# Swaps in a nanobody designed against a RidA family protein

The target is a RidA family protein from Pseudomonadota: MQIERYETGKRMSQAVTCGGFVFLAGQVAVDAPGASIREQTTNILTRITRLLDGVGSNPTRILSATIWLADMSAFEDMNAVWDDWVPSGHAPARATVEARLAAPQYSVEIGIIAAVGN

The starting nanobody, numbered sequentially rather than by an antibody scheme: EVQLVESGGGVVQPGRSLRLSCAASGFTISDHHMHWVRQAPGKGLEWIGNIKKDGSTNYNPSLKSLVTISRDDSTNTLYLQMNSLRAEDTAIYYCAREGDEDDLEPAELDSWGKGTLVTVSS

In silico complex, binder last:
């Protein structure tokens, strides 16, 4: 099986494809640091859409989503943005948990596995 | 050796202003995004804001009107200006360095100062 890596830095790749799947790095709101959970979630979902598009996938092909929240009190606000974005009838397998994120300016992180190809 | 030393903390009255300093050694401050973070007693960390390598700043929206971050590259020093201090601003204030930016993991704060205590009390 061929592995392809996209947007590869020293420590990680933003996307890795293998076996008809794409694995996205956990996405944080790099363009909205310190902003509200709604703004951060919006930034993250925009980044996810761009990365999926770049490998021939799209949000209807998401299989698994993991959401880490710095504070679970943000659950409803995060969901308001997610629910508006997720394609009707194509919700992924999703888990949401509370966790201390790697940096304090970020309130949400989302990890994605999606199908690619035919 | 990378070191960050905060100073300028102390006891201040409500409504006053205070400027904190962070002296950096072992690296050039303008080569990194630099951050201010605070921790009130019994609370988690609260991000205040950063100054990027290019000098642009971002702030926690809840604090944006009350704080200003600046940097003096000639003295390798980071500053936090705080205005109209309130009792809820009582905290230990830390400066922190963002590690080498990988396009993929810009978020790690790899070096922290020991912090300086600010107590806002009448």
């Amino acid at each position: 099986m061929q592995i392809e890596r996209y947007e590869t830095g020293k420590r990680m790749s933003q996307a890795v494809t293998c076996g008809g799947f794409v694995f996205l790095a956990g996405q944080v709101a790099v363009d909205a640091p310190g902003a509200s959970i709604r703004e951060q979630t919006t930034n993250i979902l925009t980044r996810i859409t761009r990365l999926l598009d770049g490998v021939g996938s799209n949000p209807t092909r998401i299989l698994s989503a993991t959401i880490w929240l710095a504070d679970m009190s943000a659950f409803e606000d995060m969901n308001a943005v997610w629910d508006d974005w997720v394609p009707s009838g194509h919700a992924p397998a999703r888990a949401t948990v509370e966790a201390r994120l790697a940096a304090p300016q970020y309130s949400v992180e989302i990890g994605i596995i999606a199908a690619v190809g035919n | 050796e990378v070191q960050l030393v905060e100073s300028g903390g102390g006891v201040v009255q409500p409504g006053r202003s205070l400027r904190l300093s962070c002296a950096a050694s072992g690296f050039t401050i303008s080569d990194h995004h630099m951050h201010w973070v605070r921790q009130a007693p019994g609370k988690g960390l609260e991000w205040i804001g950063n100054i990027k390598k290019d000098g642009s700043t971002n702030y926690n929206p809840s604090l944006k009107s009350l704080v200003t971050i600046s940097r003096d590259d000639s003295t390798n020093t980071l500053y936090l200006q705080m205005n109209s201090l309130r009792a809820e601003d009582t905290a230990i204030y830390y400066c922190a360095r963002e590690g080498d930016e990988d396009d993929l993991e810009p978020a790690e704060l790899d070096s922290w100062g020991k912090g300086t205590l600010v107590t806002v009390s009448s």

All structures and binding effects here come from computation, not experiment.

## p.Leu104Gly + p.Leu109Tyr

What happens on replacing binder Leu104, which lies against target Glu7, Thr8 and Gln14, and binder Leu109, which meets target Pro104?

Predicted binding is about unchanged, so the starting design remains the running best. Gly104 loses the packing but keeps a backbone hydrogen bond to Gln14, while Tyr109 still meets Pro104 and hydrogen-bonds to target Gln105. Loss and gain may cancel.

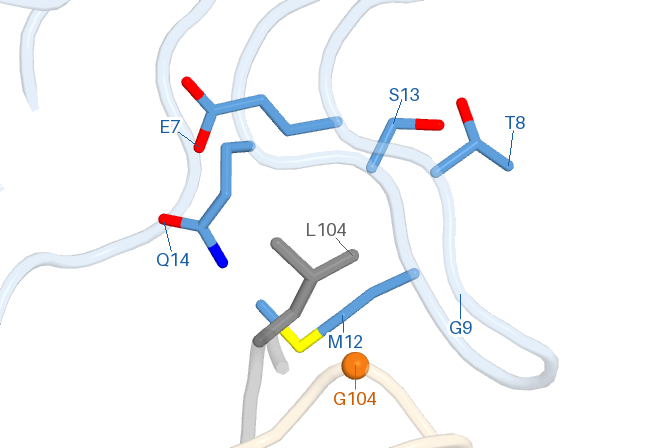
The p.Leu104Gly swap near target Glu7, Thr8 and Gln14, with old side chain gray, new orange and target residues blue. These views use one predicted model apiece and draw its polar contacts as dashes; only those that persist from model to model count as bonds in the text.

## p.Leu104Gly + p.Glu105Asp

What if the same leucine goes while binder Glu105, resting on target Met12, is shortened?

The modelled interaction gets much stronger, and both swaps enter the running best. Gly104 only grazes the target, but Asp105 lies against Met12 and forms a salt bridge with target Arg11. The backbones of binder Asp103 and Pro106 gain hydrogen bonds to target Arg11 and Tyr106, respectively. Together, flexible glycine and a shorter acid probably let this loop, CDR3, settle better.

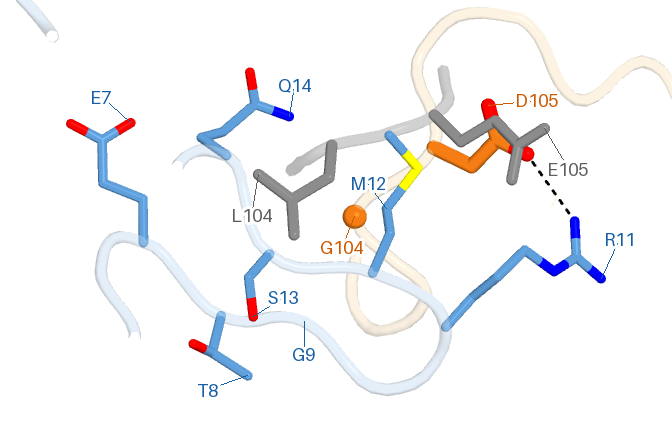
The p.Leu104Gly + p.Glu105Asp swaps beside target Arg11, Met12 and Gln14.

## p.His32Tyr + p.Asp105Glu + p.Leu109Gln

Binder His32 has no steady partner, Asp105 pairs with target Arg11, and Leu109 covers target Ala103 and Pro104. How does changing them play out?

The trio is predicted to impair binding. Glu105 keeps the salt bridge and Gln109 hydrogen-bonds to target Gln105, but binder Pro106 loses target Val30 and its bond to target Tyr106. The longer acid may displace its neighbour.

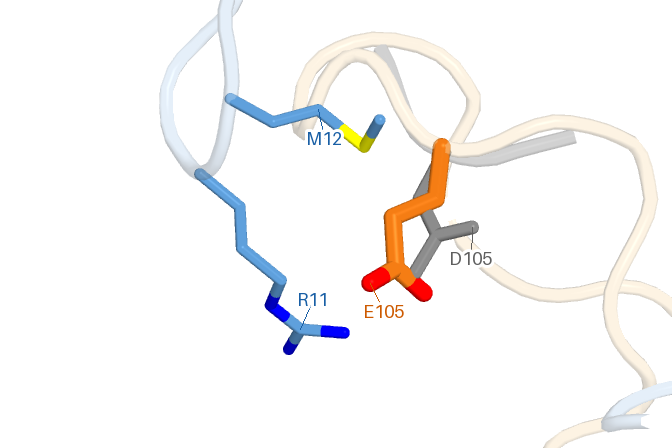
The p.Asp105Glu swap beside target Arg11 and Met12.

## p.Asp103Tyr + p.Gly104Ser

What comes of enlarging binder Asp103, bonded backbone to backbone with target Arg11, and Gly104, which brushes target Gly9, Met12 and Gln14?

The modelled interaction gets much weaker. Tyr103 leans on target Lys10 instead, Ser104 finds no lasting partner, and binder Asp105 loses its salt bridge. The loop seems to slip off Arg11.

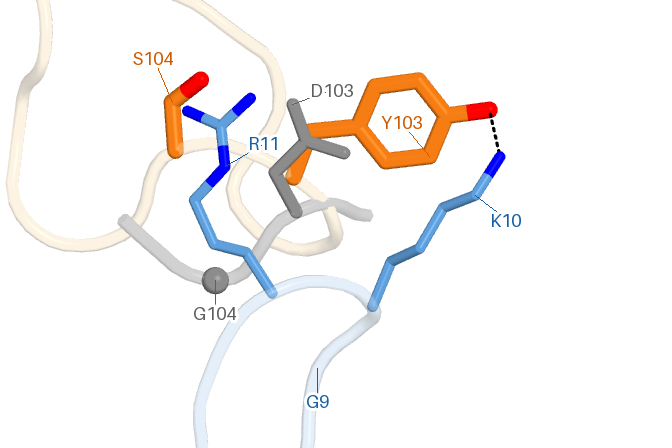
The p.Asp103Tyr + p.Gly104Ser swaps near target Gly9, Lys10 and Arg11.

## p.Gly104Ser + p.Ala107Ser + p.Glu108Ile

What if the lightly touching binder Gly104 changes along with Ala107, on target Tyr106, and Glu108, salt-bridged to target Arg11?

These swaps are predicted to impair binding greatly. Ser104 hydrogen-bonds to target Gly9 and Gln14, and Ser107 stays on Tyr106, but Ile108 cannot pair with a charge. Backbone bonds to target Lys10 and Arg11 also vanish, and the losses probably outweigh the gains.

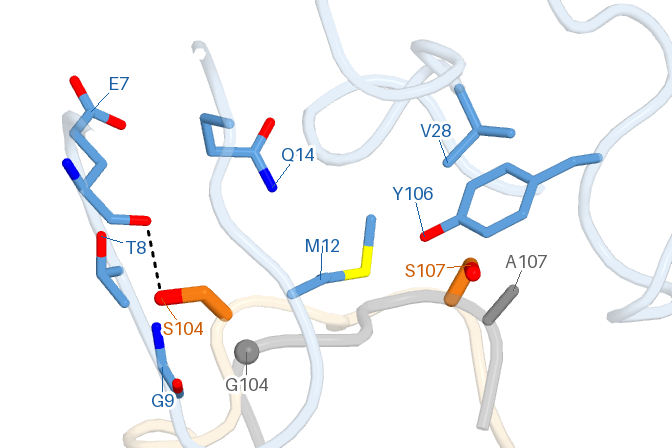
The p.Gly104Ser + p.Ala107Ser swaps with target Gly9, Gln14 and Tyr106.

## p.His32Tyr + p.His33Asn + p.Leu109Tyr

Binder His32 and His33 lack steady contacts, while Leu109 rests on target Ala103 and Pro104. What does replacing them do?

It is predicted to improve binding, and all three swaps join the running best. Tyr109 keeps both contacts and hydrogen-bonds to target Gln105, while binder Ala107 gains target Ala102. Tyrosine's ring and hydroxyl plausibly explain the gain, though Tyr32 and Asn33, still without steady contacts, could contribute indirectly.

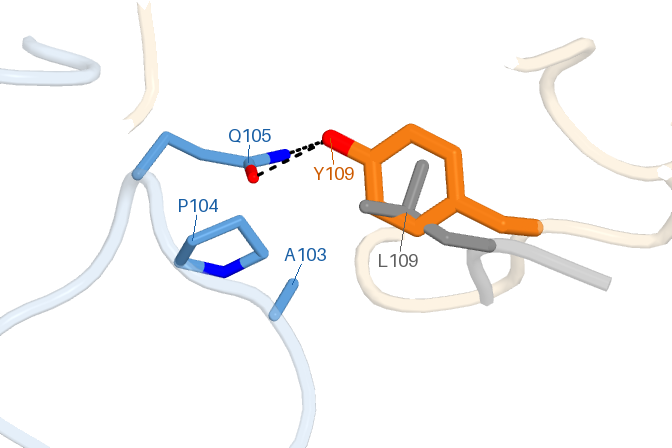
The p.Leu109Tyr swap beside target Ala103, Pro104 and Gln105.

## p.Asn58Met + p.Pro106Asn + p.Glu108Tyr

Binder Asn58 skims target Pro33, Pro106 sits on target Val28 and Val30, and Glu108 pairs with target Arg11. How do their replacements fare?

The modelled interaction gets weaker. Met58 settles on Pro33, but Asn106 gives up Val28, and Tyr108 offers Arg11 a hydrogen bond instead of a salt bridge. The new contacts probably cannot repay those losses.

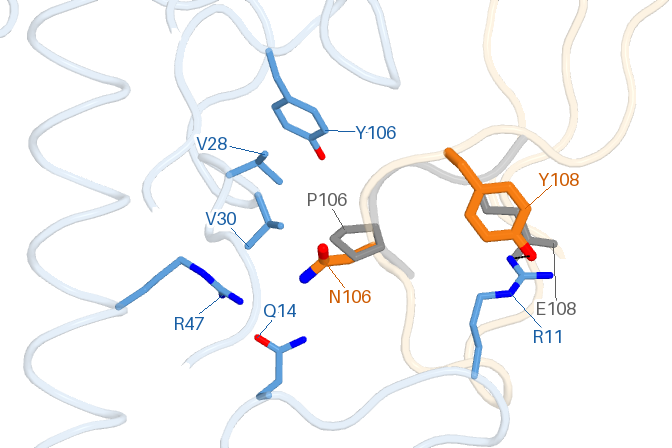
The p.Pro106Asn + p.Glu108Tyr swaps with target Arg11, Val28 and Val30.

## p.Asp102Arg + p.Asp103Glu + p.Gly104Glu

Binder Asp102 and Asp103 bond to the backbone of target Lys10 and Arg11, and Gly104 makes only glancing contact. What do longer, charged side chains do here?

They are predicted to impair binding severely. Arg102 shifts to target Thr8 and Gly9, Glu103 disengages, and Glu104 lands near target Glu7. Lost backbone pairing and repulsion between acids are both likely causes.

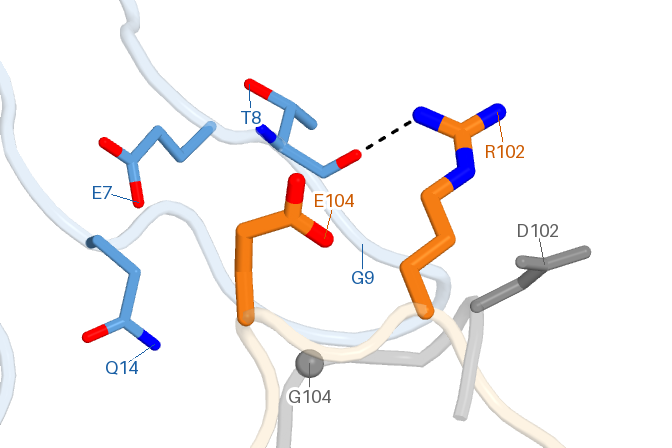
The p.Asp102Arg + p.Gly104Glu swaps near target Glu7, Thr8 and Gly9, with the old binder laid onto the new pose.

## p.Asp102Tyr + p.Asp105Ser

What if binder Asp102, on target Lys10, and Asp105, on target Arg11 and Met12, become neutral?

A much weaker modelled interaction results. Tyr102 merely skims target Thr8 and Gly9, Ser105 holds nothing steadily, and binder Pro106 loses target Val30 and Tyr106. The acids probably help anchor the loop on this positively charged stretch.

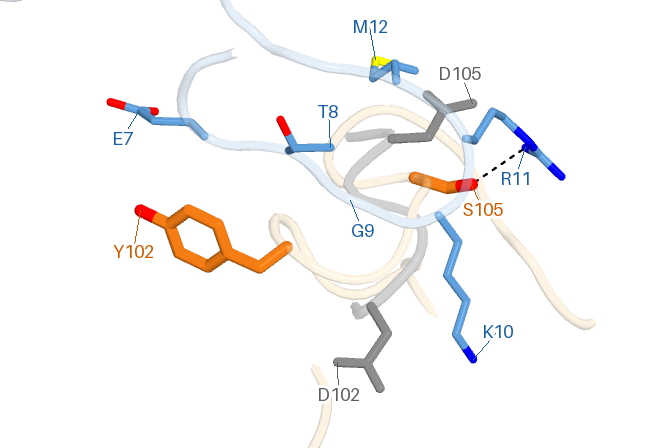
The p.Asp102Tyr + p.Asp105Ser swaps near target Lys10, Arg11 and Met12.

## p.Asp102Glu + p.Asp105Glu

And if those binder acids, facing target Lys10, Arg11 and Met12, keep their charge but grow by one carbon?

The modelled interaction again gets far weaker. Glu102 retains only the backbone bond to Lys10, while Glu105 leaves Arg11 for target Arg47 and Val30, which binder Pro106 loses. Length appears to matter as well as charge.

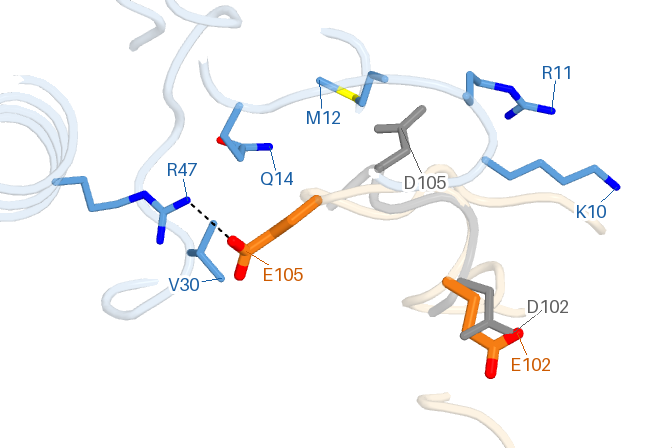
The p.Asp102Glu + p.Asp105Glu swaps with target Lys10, Arg11, Val30 and Arg47.

## p.Tyr59Phe + p.Asp102Ser + p.Ala107Leu

Binder Tyr59 grazes target Pro33, Asp102 holds target Lys10, and Ala107 meets target Ala102. Where does changing them lead?

This trial is predicted to impair binding sharply. Phe59 brushes target Gly34 and Leu107 stays on Ala102, but Ser102 lets go, and binder Pro106 loses target Val28 and Tyr106. A missing anchor or leucine's bulk could unsettle the loop.

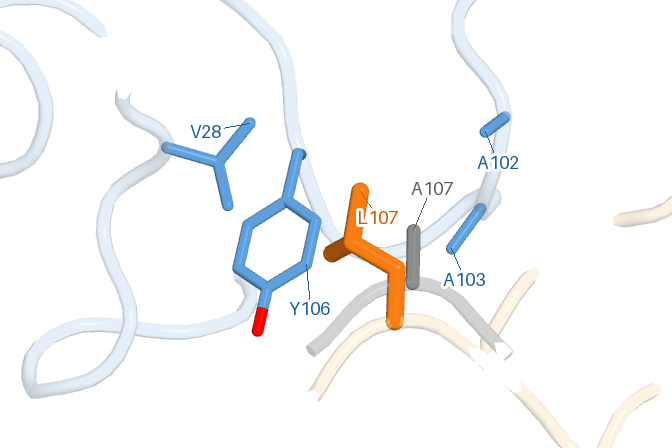
The p.Ala107Leu swap among target Val28, Ala102, Ala103 and Tyr106.

## p.Gly99Thr + p.Asp102Pro + p.Gly104Ala

What follows from stiffening the binder at Gly99, which has no steady contact, Asp102, bonded to target Lys10, and Gly104, lightly touching target Gly9, Met12 and Gln14?

The modelled interaction becomes much weaker. No new residue holds the target, and binder Asp103 loses its backbone bond to target Arg11. Proline has no backbone hydrogen to donate, and replacing glycines may disfavor the bound loop shape.

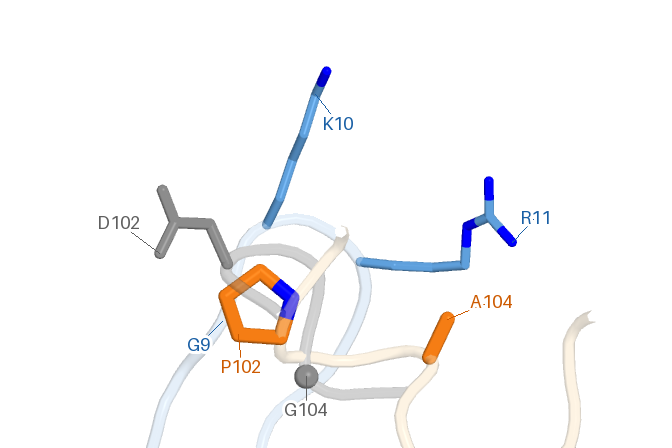
The p.Asp102Pro + p.Gly104Ala swaps near target Gly9, Lys10 and Arg11.

## p.His35Tyr + p.Glu108Lys

What if binder His35, just touching target Gln105, grows while Glu108, paired with target Arg11, reverses its charge?

The pair is predicted to impair binding heavily. No reliable bound arrangement emerges, so contacts cannot explain the result. Repulsion between Lys108 and Arg11 is one possibility.

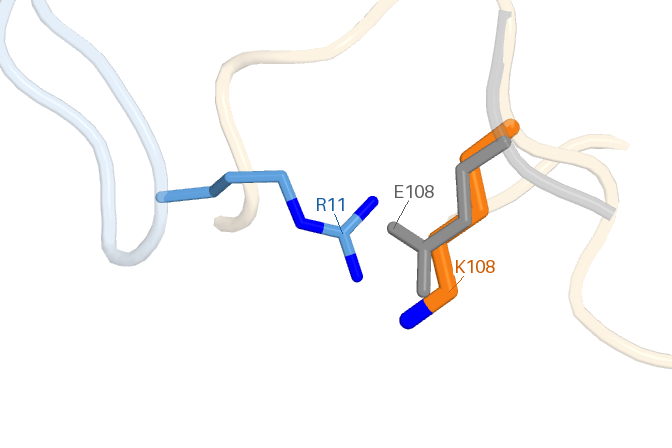
The p.Glu108Lys swap with target Arg11.

## p.Asn58Leu + p.Asp103Met + p.Tyr109Asn

Binder Asn58 brushes target Pro33, Asp103 bonds to target Arg11, and Tyr109 spans target Ala103 to Gln105. How does this exchange turn out?

The modelled interaction gets weaker. Leu58 rests on Pro33 and Met103 adds packing and a backbone bond to target Met12, yet Asn109 scarcely reaches its patch. Losing the ring may cost more than the other swaps supply.

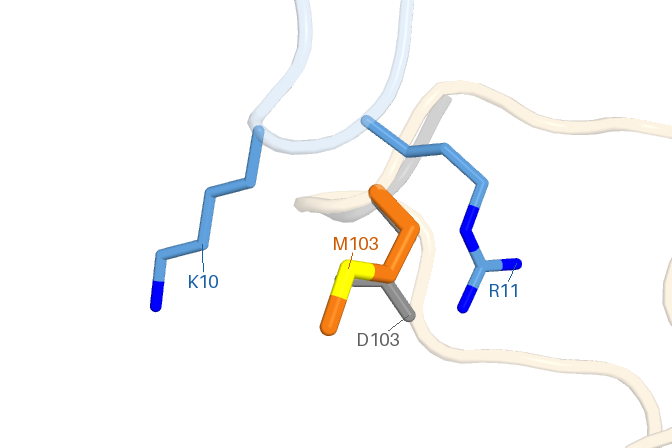
The p.Asp103Met swap beside target Lys10 and Arg11.

## p.Asp102Ser + p.Pro106Tyr + p.Glu108Arg

What about replacing binder Asp102 on target Lys10, Pro106 on target Val28 and Val30, and Glu108 on target Arg11?

Doing so is predicted to impair binding greatly. Ser102 keeps the backbone bond, the binder's new Tyr106 retains only Val30, and Arg108 sits close to Arg11. Trading a salt bridge for like charges probably contributes.

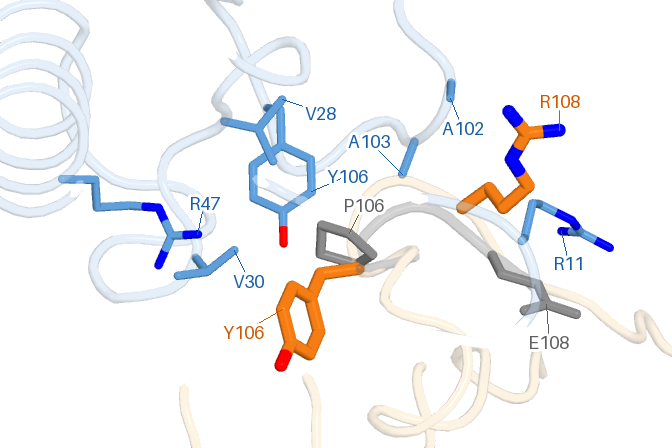
The p.Pro106Tyr + p.Glu108Arg swaps with target Arg11, Val28 and Val30.

## p.His35Leu + p.Tyr109Leu

Binder His35 grazes target Gln105, and Tyr109 hydrogen-bonds to it while covering target Ala103 and Pro104. How do leucines compare?

With them, the modelled interaction gets far weaker. Leu109 preserves the packing, but neither leucine engages Gln105. This suggests that a polar partner matters there, although the two effects cannot be separated.

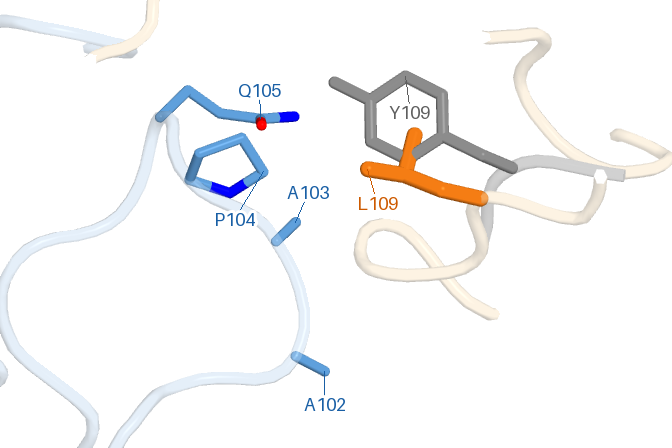
The p.Tyr109Leu swap beside target Ala103, Pro104 and Gln105.

## p.Asp103Gly + p.Glu108Met

Binder Asp103 holds target Arg11 by the backbone, and Glu108 holds it by charge. What happens when both change?

The swaps are predicted to impair binding severely. Gly103 only brushes target Gly9, and Met108 hardly reaches Arg11. A floppier loop and the missing salt bridge may both loosen the fit.

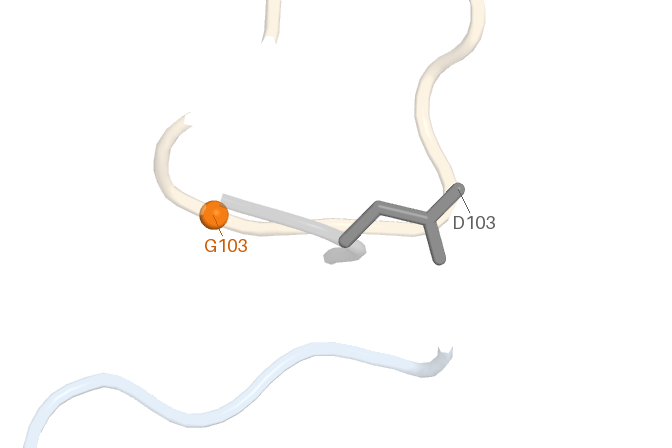
The p.Asp103Gly swap, with the old binder laid onto the new pose and no target residue close enough to draw.

## p.Ala107Gly + p.Glu108Pro + p.Tyr109Glu

What results from changing binder Ala107, Glu108 and Tyr109, which meet target Ala102, Arg11 and Ala103 to Gln105, respectively?

The modelled interaction gets weaker. Gly107 and Pro108 make only faint contact, and Glu109 keeps the Gln105 hydrogen bond without the packing. Binder Asp103 picks up a salt bridge to Arg11, perhaps softening the loss.

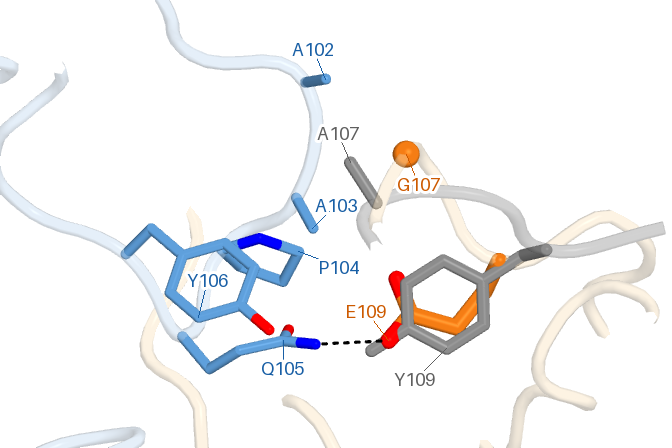
The p.Ala107Gly + p.Tyr109Glu swaps near target Ala102, Pro104 and Gln105.

## p.Gly104Arg + p.Pro106Tyr

How do large side chains fare in place of binder Gly104, skimming target Gly9, Met12 and Gln14, and Pro106, seated on target Val28 and Val30?

They are predicted to impair binding by a wide margin. Arg104 reaches target Glu7, but binder Tyr106 loses Val28 and the backbone bond to target Tyr106, and binder Asp102 releases target Lys10. The bulk probably pushes the loop out of register.

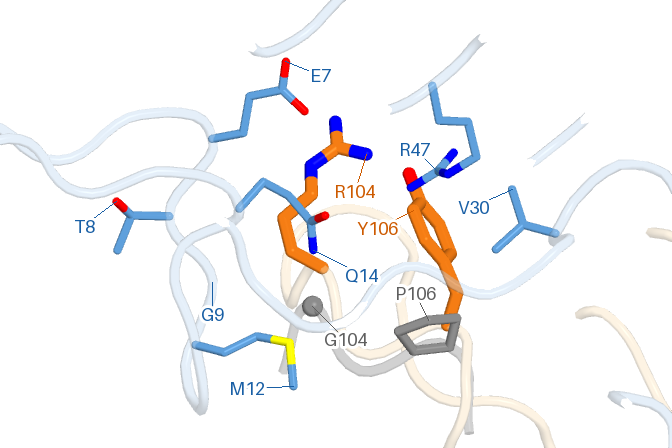
The p.Gly104Arg + p.Pro106Tyr swaps with target Glu7, Gln14 and Val30.

## p.His32Tyr + p.His33Asn + p.Leu104Gly + p.Glu105Asp + p.Leu109Tyr

Which design comes out best overall?

It carries these five swaps, has a confidently modelled interface, and is predicted to bind far more strongly than the start: EVQLVESGGGVVQPGRSLRLSCAASGFTISDYNMHWVRQAPGKGLEWIGNIKKDGSTNYNPSLKSLVTISRDDSTNTLYLQMNSLRAEDTAIYYCAREGDEDDGDPAEYDSWGKGTLVTVSS

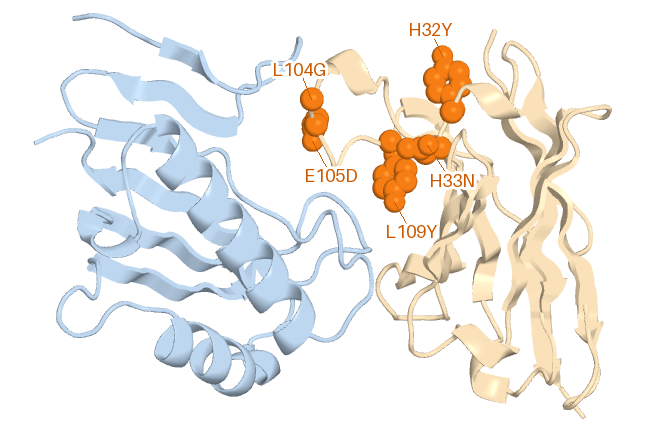
The final complex, with the target pale blue, the binder pale orange and side chains that differ from the start as orange spheres.

What does this target want from a binder?

The predictions favor an acidic CDR3 laid along target Lys10, Arg11 and Met12. Binder Asp102 and Asp103 pair with that backbone, while a short acid at 105 and glutamate at 108 form salt bridges with Arg11. They also favor glycine at 104 alongside Asp105, compact proline at 106 against target Val28 and Val30, and small alanine at 107. Tyrosine at 109 supplies both packing on target Pro104 and a hydrogen bond to target Gln105.

The binder's framework residues Val37, Leu45, Trp47 and Pro61 add nonpolar contact around target Pro104 and Pro33 to Ala35, though they are never varied.

Because the swaps come in groups, single-position preferences remain inferences. The predictions argue against neutral or positive residues at 108, longer acids at 102 and 105, bulk at 104 and 106, and new contacts that cost the loop its backbone pairing.